Side-chain replacements in an antibody Fv against tRNA(adenine(34)) deaminase

The starting design was an antibody Fv of 232 residues, modelled with loops from both VH and VL resting on the tRNA(adenine(34)) deaminase of Candidatus Pelagibacterales. Nothing was tested at the bench, and all structures and effects on binding were computed.

Target sequence: MPVSAIIVDPKSKKIIARAHNLSIRNKDPLAHAEILVIRKALKFLNKKRLDGMDIYCSLEPCVMCTSAIAFSQLRNIYFCAEDKASGGLINGPKLGFSKYLKYKFSFYYGFEENKFSKILVDFFKQKRK

Starting design: VH: QVQLVQSGAEVKKPGSSVKVSCKASGYTFLRNPIEWVRQAPGQGLEWMGIIRPYNGNADYNQRFKGRVTITADESTSTAYMELSSLRSEDTAVYYCARSPIKGILGFDLWGQGTLVTVSS VL: DIVMTQTPLSLSVTPGQPASISCRSSQSFLNSLLDSHLHWYLQKPGQSPQLLIYEVSKRASGVPDRFSGSGSGTDFTLKISRVEAEDVGVYYCMQTLQEPPTFGQGTKLEIK

Structure prediction before any mutation:
Amino acid sequence: MPVSAIIVDPKSKKIIARAHNLSIRNKDPLAHAEILVIRKALKFLNKKRLDGMDIYCSLEPCVMCTSAIAFSQLRNIYFCAEDKASGGLINGPKLGFSKYLKYKFSFYYGFEENKFSKILVDFFKQKRK
Amino acid sequence: QVQLVQSGAEVKKPGSSVKVSCKASGYTFLRNPIEWVRQAPGQGLEWMGIIRPYNGNADYNQRFKGRVTITADESTSTAYMELSSLRSEDTAVYYCARSPIKGILGFDLWGQGTLVTVSS
Amino acid sequence: DIVMTQTPLSLSVTPGQPASISCRSSQSFLNSLLDSHLHWYLQKPGQSPQLLIYEVSKRASGVPDRFSGSGSGTDFTLKISRVEAEDVGVYYCMQTLQEPPTFGQGTKLEIK
Repeated sequence: MPVSAIIVDPKSKKIIARAHNLSIRNKDPLAHAEILVIRKALKFLNKKRLDGMDIYCSLEPCVMCTSAIAFSQLRNIYFCAEDKASGGLINGPKLGFSKYLKYKFSFYYGFEENKFSKILVDFFKQKRK
Repeated sequence: QVQLVQSGAEVKKPGSSVKVSCKASGYTFLRNPIEWVRQAPGQGLEWMGIIRPYNGNADYNQRFKGRVTITADESTSTAYMELSSLRSEDTAVYYCARSPIKGILGFDLWGQGTLVTVSS
Repeated sequence: DIVMTQTPLSLSVTPGQPASISCRSSQSFLNSLLDSHLHWYLQKPGQSPQLLIYEVSKRASGVPDRFSGSGSGTDFTLKISRVEAEDVGVYYCMQTLQEPPTFGQGTKLEIK
């Protein structure tokens, strides 16, 4: 499965937005799932910030995406798999533990990939009705 | 050995404050949130708030209306919970607990509890 | 806040017999990832609570396999296949889906 991300409103329990990585297809090195889903959620909510919203990722965010999550003021980051080669949150520069980010977030990882995939499948079924 | 050790029991008068400490050992304090839960005598469990030592962010149960302050001292691996403007209904055992960042786990490690008695 | 309602509040069981505790939330969790935010604790007499089951059905380290959890949506269940004397205490469910995390009111298990 390609790298995917969703933004959830934990109060309403609804998926606000979803995206997949499009960097190769769009020839755009910034078109990561996390960047795309943040932009979609901001537009859908007509807001400048995502206070109180959670982001779920299939893979550990890189440095760029981790910083974008922080600037967006997302509440929690959940991700399934670590990315030891290209990750930036708990691997590489470990921005999740940095004191230098202006906007801070909480994060949790290691939830099961099949639970994440089921959310995407269930969301798709609801849209088809 | 992995543990959370809390400060001792306290007796307080209404209107005063109490500060309970929670010292972590045997694991990486910086990486794991500490949450606070209280239990009035014969009652259930009530969440008070959370501190994340790695970024210093705290969040609180709105029921306490700004009376609670939760902090962490990385250098001593100790979390603190301070409850102000004490009332008799604040008499309870106060627990600290670890909520690890790996997995969507519950509170997998608990302190021994600190009895705070508020009486005239 | 999400209210977690446990039934029964008290349970008296003959050793070796099964026990079942229900936990119902005031708001539906709706899907499998959000259901993962449901956990169970046991508080033995005179002790701190201890994690028993996390993410609905996963046993914490050292928890015997006679404990099992299940459920989805609004309804979650803890089962003990054969109650033993060491199982005495108060059982709590807890949701971590929304802040504040909230506990059920507790179920006291006693040996008959």

Residues are numbered sequentially along each chain, without an antibody numbering scheme. Binder residues carry the prefix VH or VL, and those without a prefix belong to the target.

VH lay along the target strand running from S106 to Y109. Its CDR-H2 and CDR-H3 loops made hydrogen bonds to the target backbone and, together with CDR-H1, gathered around the ring of F97 in a nearby loop. VL covered the adjoining surface, where CDR-L1 reached K13, Y56, Y78, F111 and the helix residue I119, while VL K58 formed a salt bridge with E112. Each candidate was made from the best design so far, called the baseline, and compared with it.

1. If VH I101->Y and VH K102->M were made together, binding would probably be severely compromised. In the baseline, VH I101 of CDR-H3 nestled against F97, F107 and Y109 and shared a backbone hydrogen bond with Y109, on which VH K102 also rested. The candidate could not be placed reliably on the target, so its contacts were unknown. A tyrosine may have been too bulky among those aromatic rings, but the effects of the two replacements could not be separated. Neither was kept.

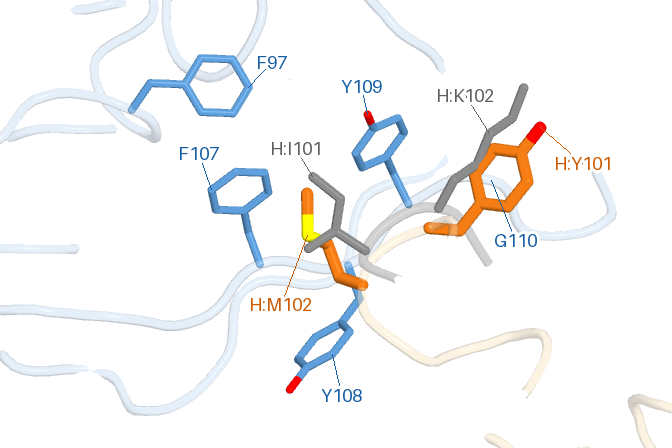
VH I101->Y and VH K102->M near target F97, F107 and Y109, with old side chains in gray, new ones in orange and target residues in blue. Here and below, any dashes link polar atoms that lie close in one sampled model; a bond that most other predictions lack is treated as absent in the text.

2. With VH Y54->M in place, the binder was predicted to underperform the baseline by a wide margin. This CDR-H2 tyrosine had lain against F97 and F107 and made a hydrogen bond to the backbone of F107. No dependable arrangement emerged for the methionine candidate. Methionine is hydrophobic but has neither a flat ring nor a hydroxyl, which suggested that hydrophobicity alone was insufficient here. The tyrosine stayed.

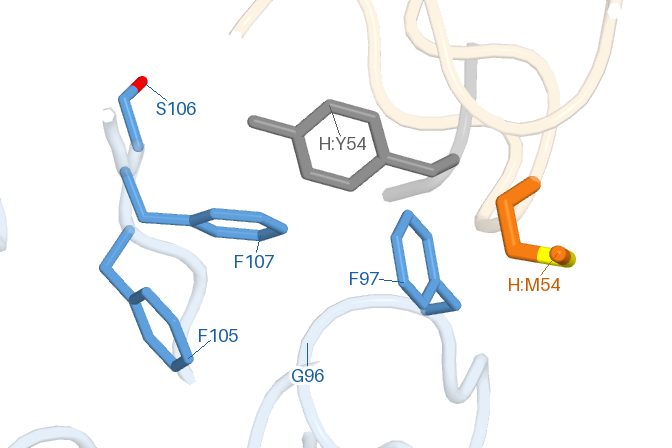
VH Y54->M beside target F97, F105 and F107.

3. The VH N55->D candidate's modelled grip on the target was far looser than the baseline's. The asparagine, also in CDR-H2, had touched K104 and formed a hydrogen bond with the backbone of F105. Aspartate is nearly the same shape, but its charged side chain cannot donate a hydrogen bond and is costly to remove from water. Either property could have outweighed any attraction to K104, although the complex was too uncertain to tell. The replacement was discarded.

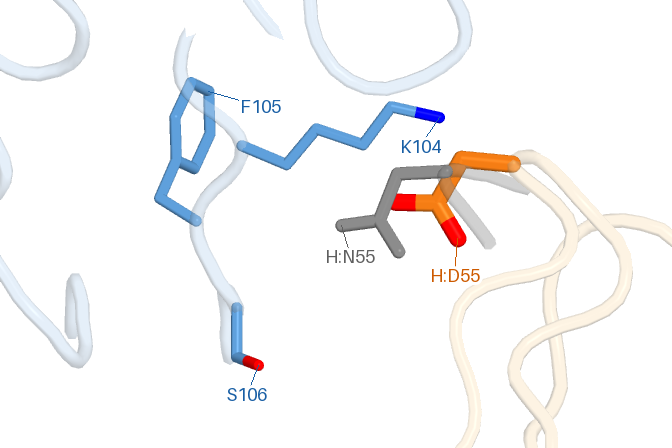
VH N55->D with target K104, F105 and S106.

4. Owing to VH K102->Y, the complex was expected to weaken greatly. The lysine had leaned on Y109, and with tyrosine in its place the Fv had no well-defined position on the target. Lysine can lay its flexible chain along an aromatic ring and offer it a positive charge, and a second ring was apparently no substitute. The baseline was unchanged.

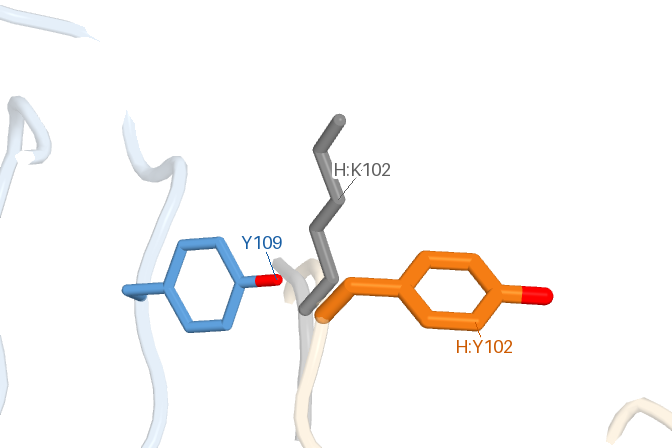
VH K102->Y next to target Y109.

5. For predicted binding, VL S32->L was essentially inconsequential. The serine in CDR-L1 had only grazed K115 and K118, whereas the leucine lay against K13. That lysine already had several VL partners in the baseline, so another may have added little. The serine was retained.

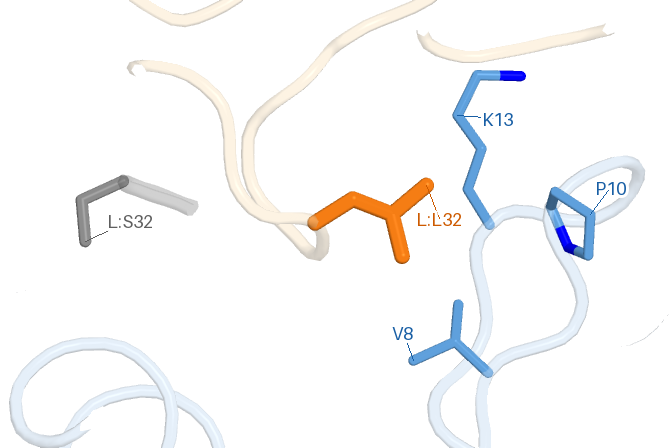
VL S32->L near target V8, P10 and K13, with the old binder superimposed on the new pose.

6. If VL L33->D and VL E55->Q were both made, binding would probably suffer badly. VL L33 of CDR-L1 had occupied a hydrophobic patch formed by Y56, F111 and I119, while VL E55 of CDR-L2 had merely brushed K115. The candidate gave no trustworthy structure of the complex. Putting a carboxylate into the hydrophobic patch seemed the likelier cause, though the pairing left this unproven. Both replacements were dropped.

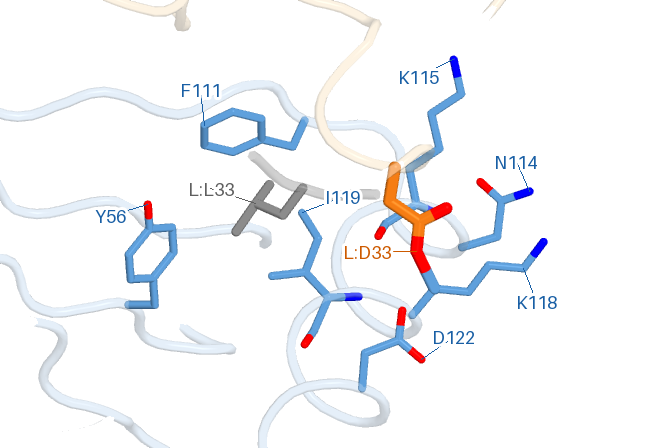
VL L33->D among target Y56, F111, K115 and I119.

7. With VH K102->F and VH G103->V in place, the binder fell far short of the baseline in the prediction. The lysine had rested on Y109, and the glycine had joined the same residue through a backbone-to-backbone hydrogen bond. Where the new side chains would sit could not be established. Valine restricts the backbone much more than glycine and might have disturbed that pairing, but an aromatic residue at VH 102 had been damaging by itself in candidate 4. Neither replacement went forward.

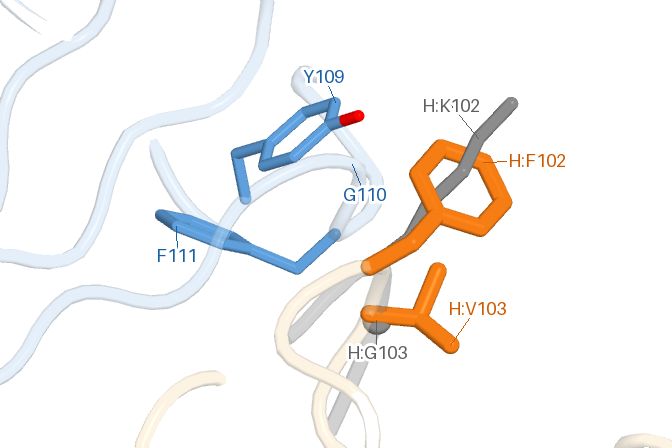
VH K102->F and VH G103->V alongside target Y109, G110 and F111.

8. The VH K102->G candidate's computed hold on the target was much looser than before. Glycine removed the side chain that had met Y109, and no reliable placement of the Fv remained. Since shrinking this residue was harmful, as the aromatic replacement had been, crowding alone could not explain the sensitivity of the position. The lysine probably contributed something of its own, through its contact, its charge or its influence on loop shape, and it was kept.

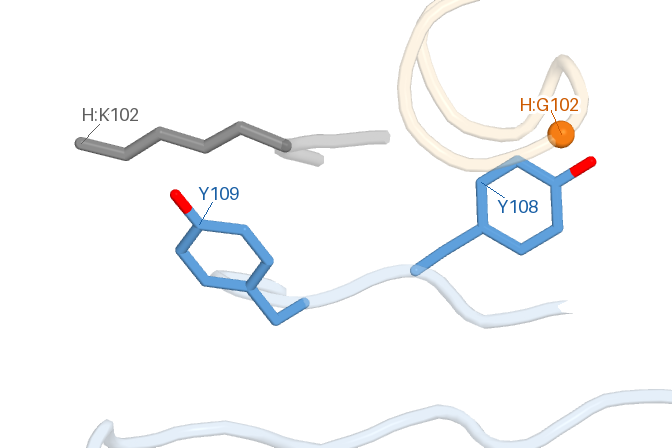
VH K102->G near target Y108 and Y109, with the candidate superimposed on the earlier design's pose.

9. Owing to VL S36->E, the modelled complex weakened. The CDR-L1 serine had scarcely reached K115 on the target helix, and the glutamate formed a salt bridge with it. Elsewhere, however, VL L33 lost contact with F111 and VL H37 lost contact with Y78. A salt bridge at a protein surface competes with water and often yields little, and this one apparently did not repay the lost packing. The replacement was rejected.

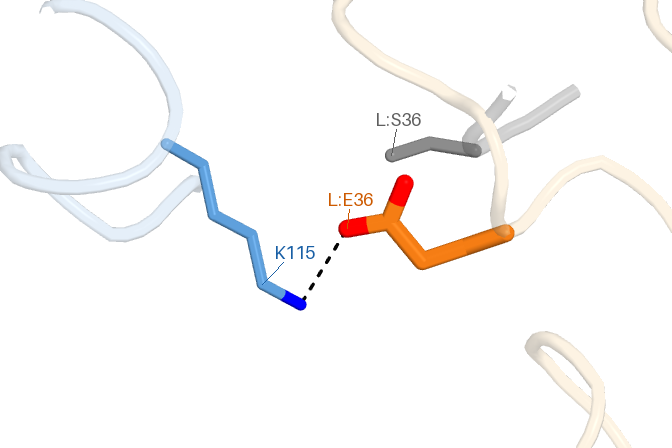
VL S36->E and target K115.

10. For binding as predicted, VH R31->G was very harmful. The CDR-H1 arginine had lain against F97 while sitting close to the like charge of K94. Glycine removed the possible repulsion along with the side chain that did the packing, and the position of the Fv became uncertain. The contact with F97, or the firmer backbone of a residue other than glycine, may have mattered more than the unfavorable charge. The arginine remained.

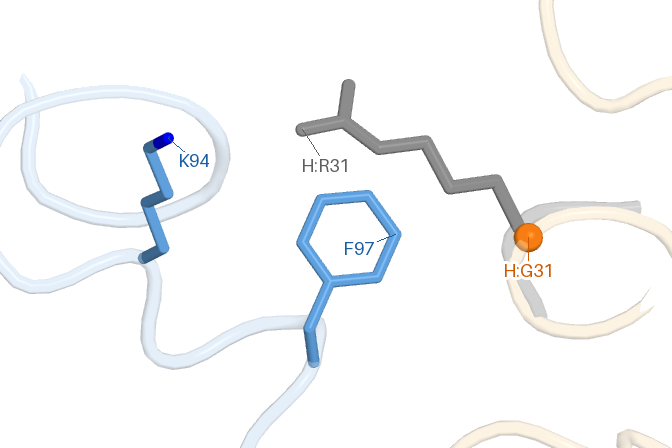
VH R31->G with target K94 and F97.

11. If VL L33->W were made, binding would probably be compromised. Like the leucine, the tryptophan touched Y56 and I119, but it reached V8 and gave up F111. The patch thus accommodated a large hydrophobic residue, although the broad, rigid ring seemed to fit less well than a compact aliphatic side chain. The starting design was still the baseline.

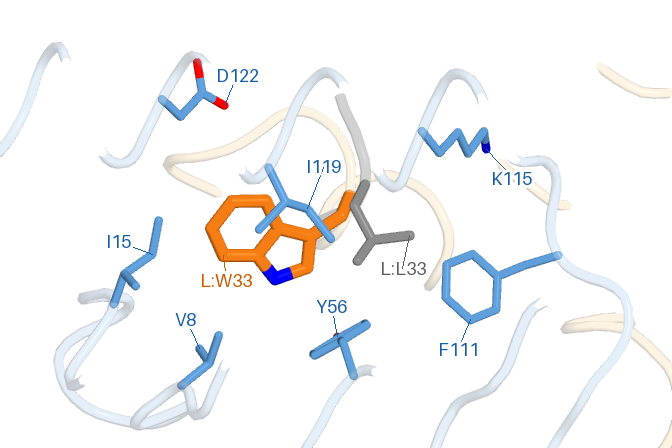
VL L33->W among target V8, Y56, F111 and I119.

12. With VL N31->L in place, the binder was predicted to outperform the baseline. The CDR-L1 asparagine had rested on I119, whereas the leucine made only glancing contact with K13, I119, D122 and Q126. Nearby, VL L33 gained a contact with K115. The leucine's own contacts did not explain the improvement, which may have come from a small resettling of the loop. This candidate became the baseline.

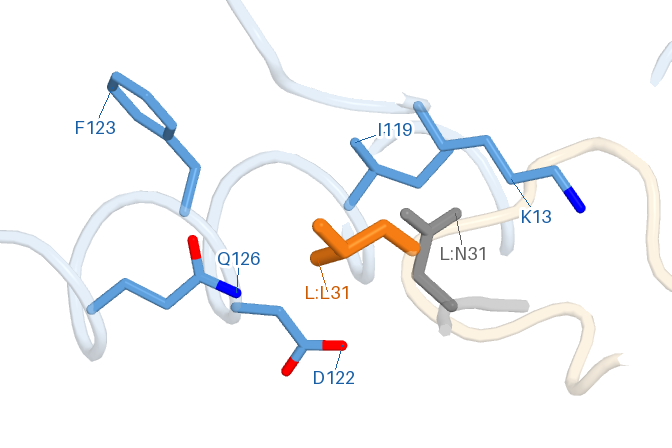
VL N31->L near target K13, I119, D122 and Q126.

13. The VH Y54->D candidate's predicted grip was far looser than that of the new baseline. There the tyrosine still lay against F97 and F107, but with aspartate no credible arrangement was found. A short, charged side chain is a poor partner for phenylalanine rings. Together with the methionine result, this suggested that the site favored the size and aromatic face of tyrosine, which was again retained.

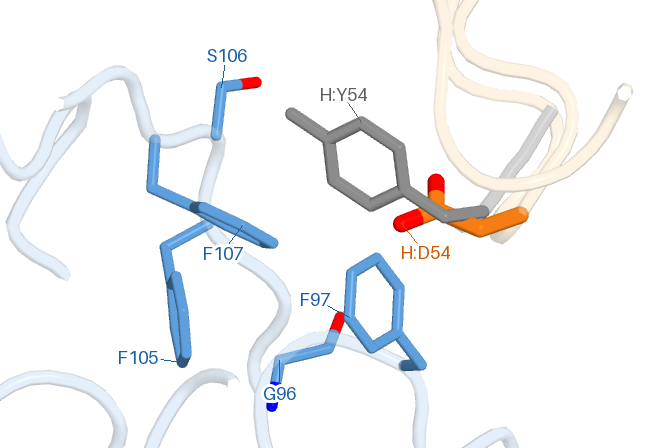
VH Y54->D near target F97, F105 and F107, with the candidate superimposed on the earlier design's pose.

14. Owing to VH S99->R, the complex was computed to strengthen. The serine at the base of CDR-H3 had made no consistent contact with the target, whereas the much longer arginine reached Y108 and lay against it. VH I101 lost its contact with F97, but engaging another ring on the target strand apparently more than compensated. The replacement joined VL N31->L in the baseline.

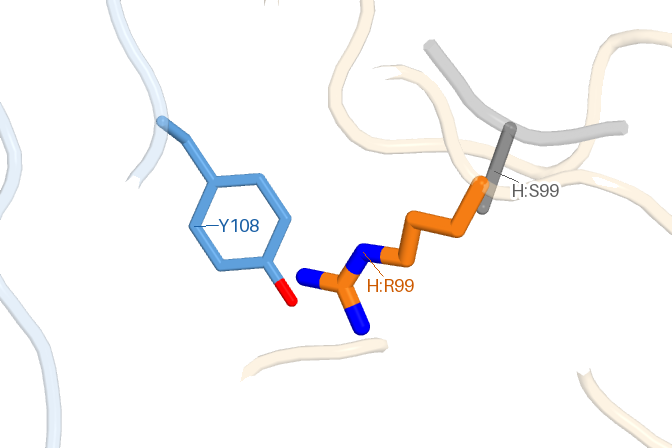
VH S99->R beside target Y108.

15. For predicted binding, the combination of VL L33->I and VL Q98->L was beneficial. In the baseline, VL L33 now touched only Y56 and I119; isoleucine kept these partners and added F111 and F116. In CDR-L3, VL Q98 had made a hydrogen bond to the backbone of P10, which leucine exchanged for packing against P10 and K11. Both sites plausibly gained from a closer nonpolar fit, but neither replacement was tried alone, so neither could be given the credit. Both were carried forward.

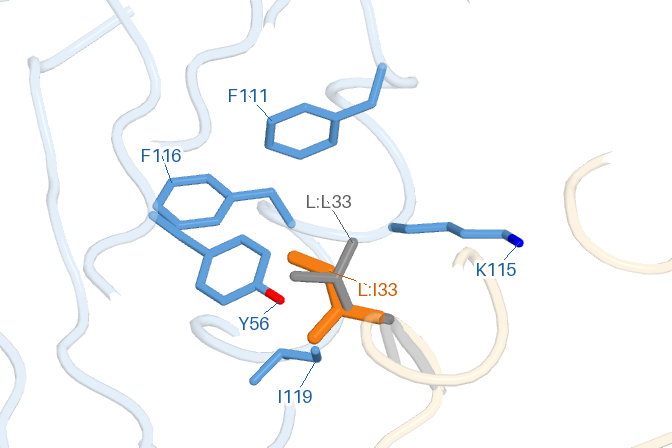
VL L33->I among target Y56, F111, F116 and I119.

16. With VH R99->K in place, the binder was expected roughly to match the baseline. Lysine rested on Y108 as arginine had done. The guanidinium group therefore seemed dispensable, and a long, positively charged side chain sufficed, although the comparison did not separate length from charge. The arginine was kept.

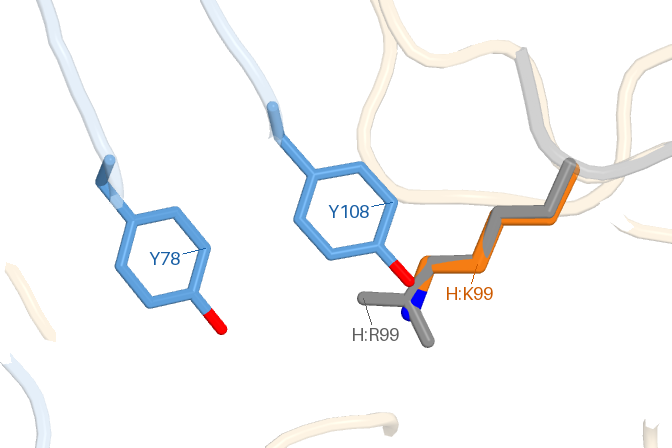
VH R99->K with target Y78 and Y108.

The best design overall was candidate 15, which carried VH S99->R, VL N31->L, VL L33->I and VL Q98->L. It was predicted to bind far better than the starting design, and its interface was modelled with confidence.

Final design: VH: QVQLVQSGAEVKKPGSSVKVSCKASGYTFLRNPIEWVRQAPGQGLEWMGIIRPYNGNADYNQRFKGRVTITADESTSTAYMELSSLRSEDTAVYYCARRPIKGILGFDLWGQGTLVTVSS VL: DIVMTQTPLSLSVTPGQPASISCRSSQSFLLSILDSHLHWYLQKPGQSPQLLIYEVSKRASGVPDRFSGSGSGTDFTLKISRVEAEDVGVYYCMQTLLEPPTFGQGTKLEIK

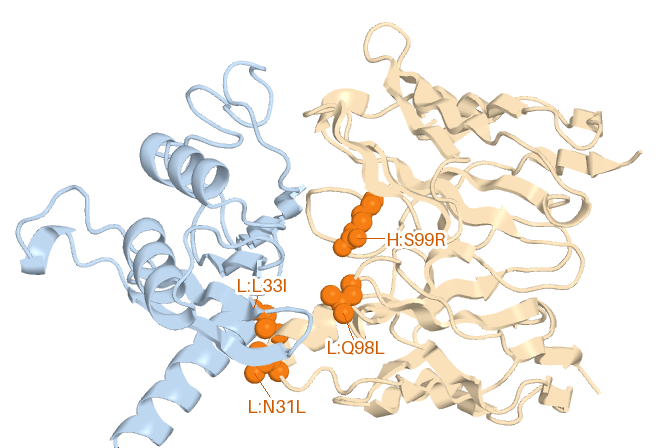
The whole final complex, with the target in pale blue, the binder in pale orange and the side chains that differ from the start as orange spheres.

Taken together, the predictions favored a binder that preserved the VH contacts along the target strand and around F97. In CDR-H2 this meant an aromatic tyrosine at VH 54 against F97 and F107, and a neutral amide at VH 55 for the backbone of F105. In CDR-H1, arginine at VH 31 was preferred to glycine despite the nearby K94. In CDR-H3, lysine at VH 102 lay on Y109, flanked by the backbone hydrogen bonds of VH I101 and VH G103, though these flanking residues were never replaced singly. The opportunity in VH lay at position 99, where a long side chain, either arginine or lysine, could reach Y108.

In VL, the predictions favored medium-sized aliphatic side chains: leucine at VL 31, which lay against K13 and I15 in the final model, and the combination of isoleucine at VL 33, in the patch of Y56, F111, F116 and I119, with leucine at VL 98 beside P10 and K11. They disfavored methionine or aspartate at VH 54, aspartate at VH 55, tyrosine or glycine at VH 102, and excess bulk or, probably, negative charge at VL 33. They also counted against a salt bridge to K115 from VL 36 that came at the expense of packing on the target's aromatic residues.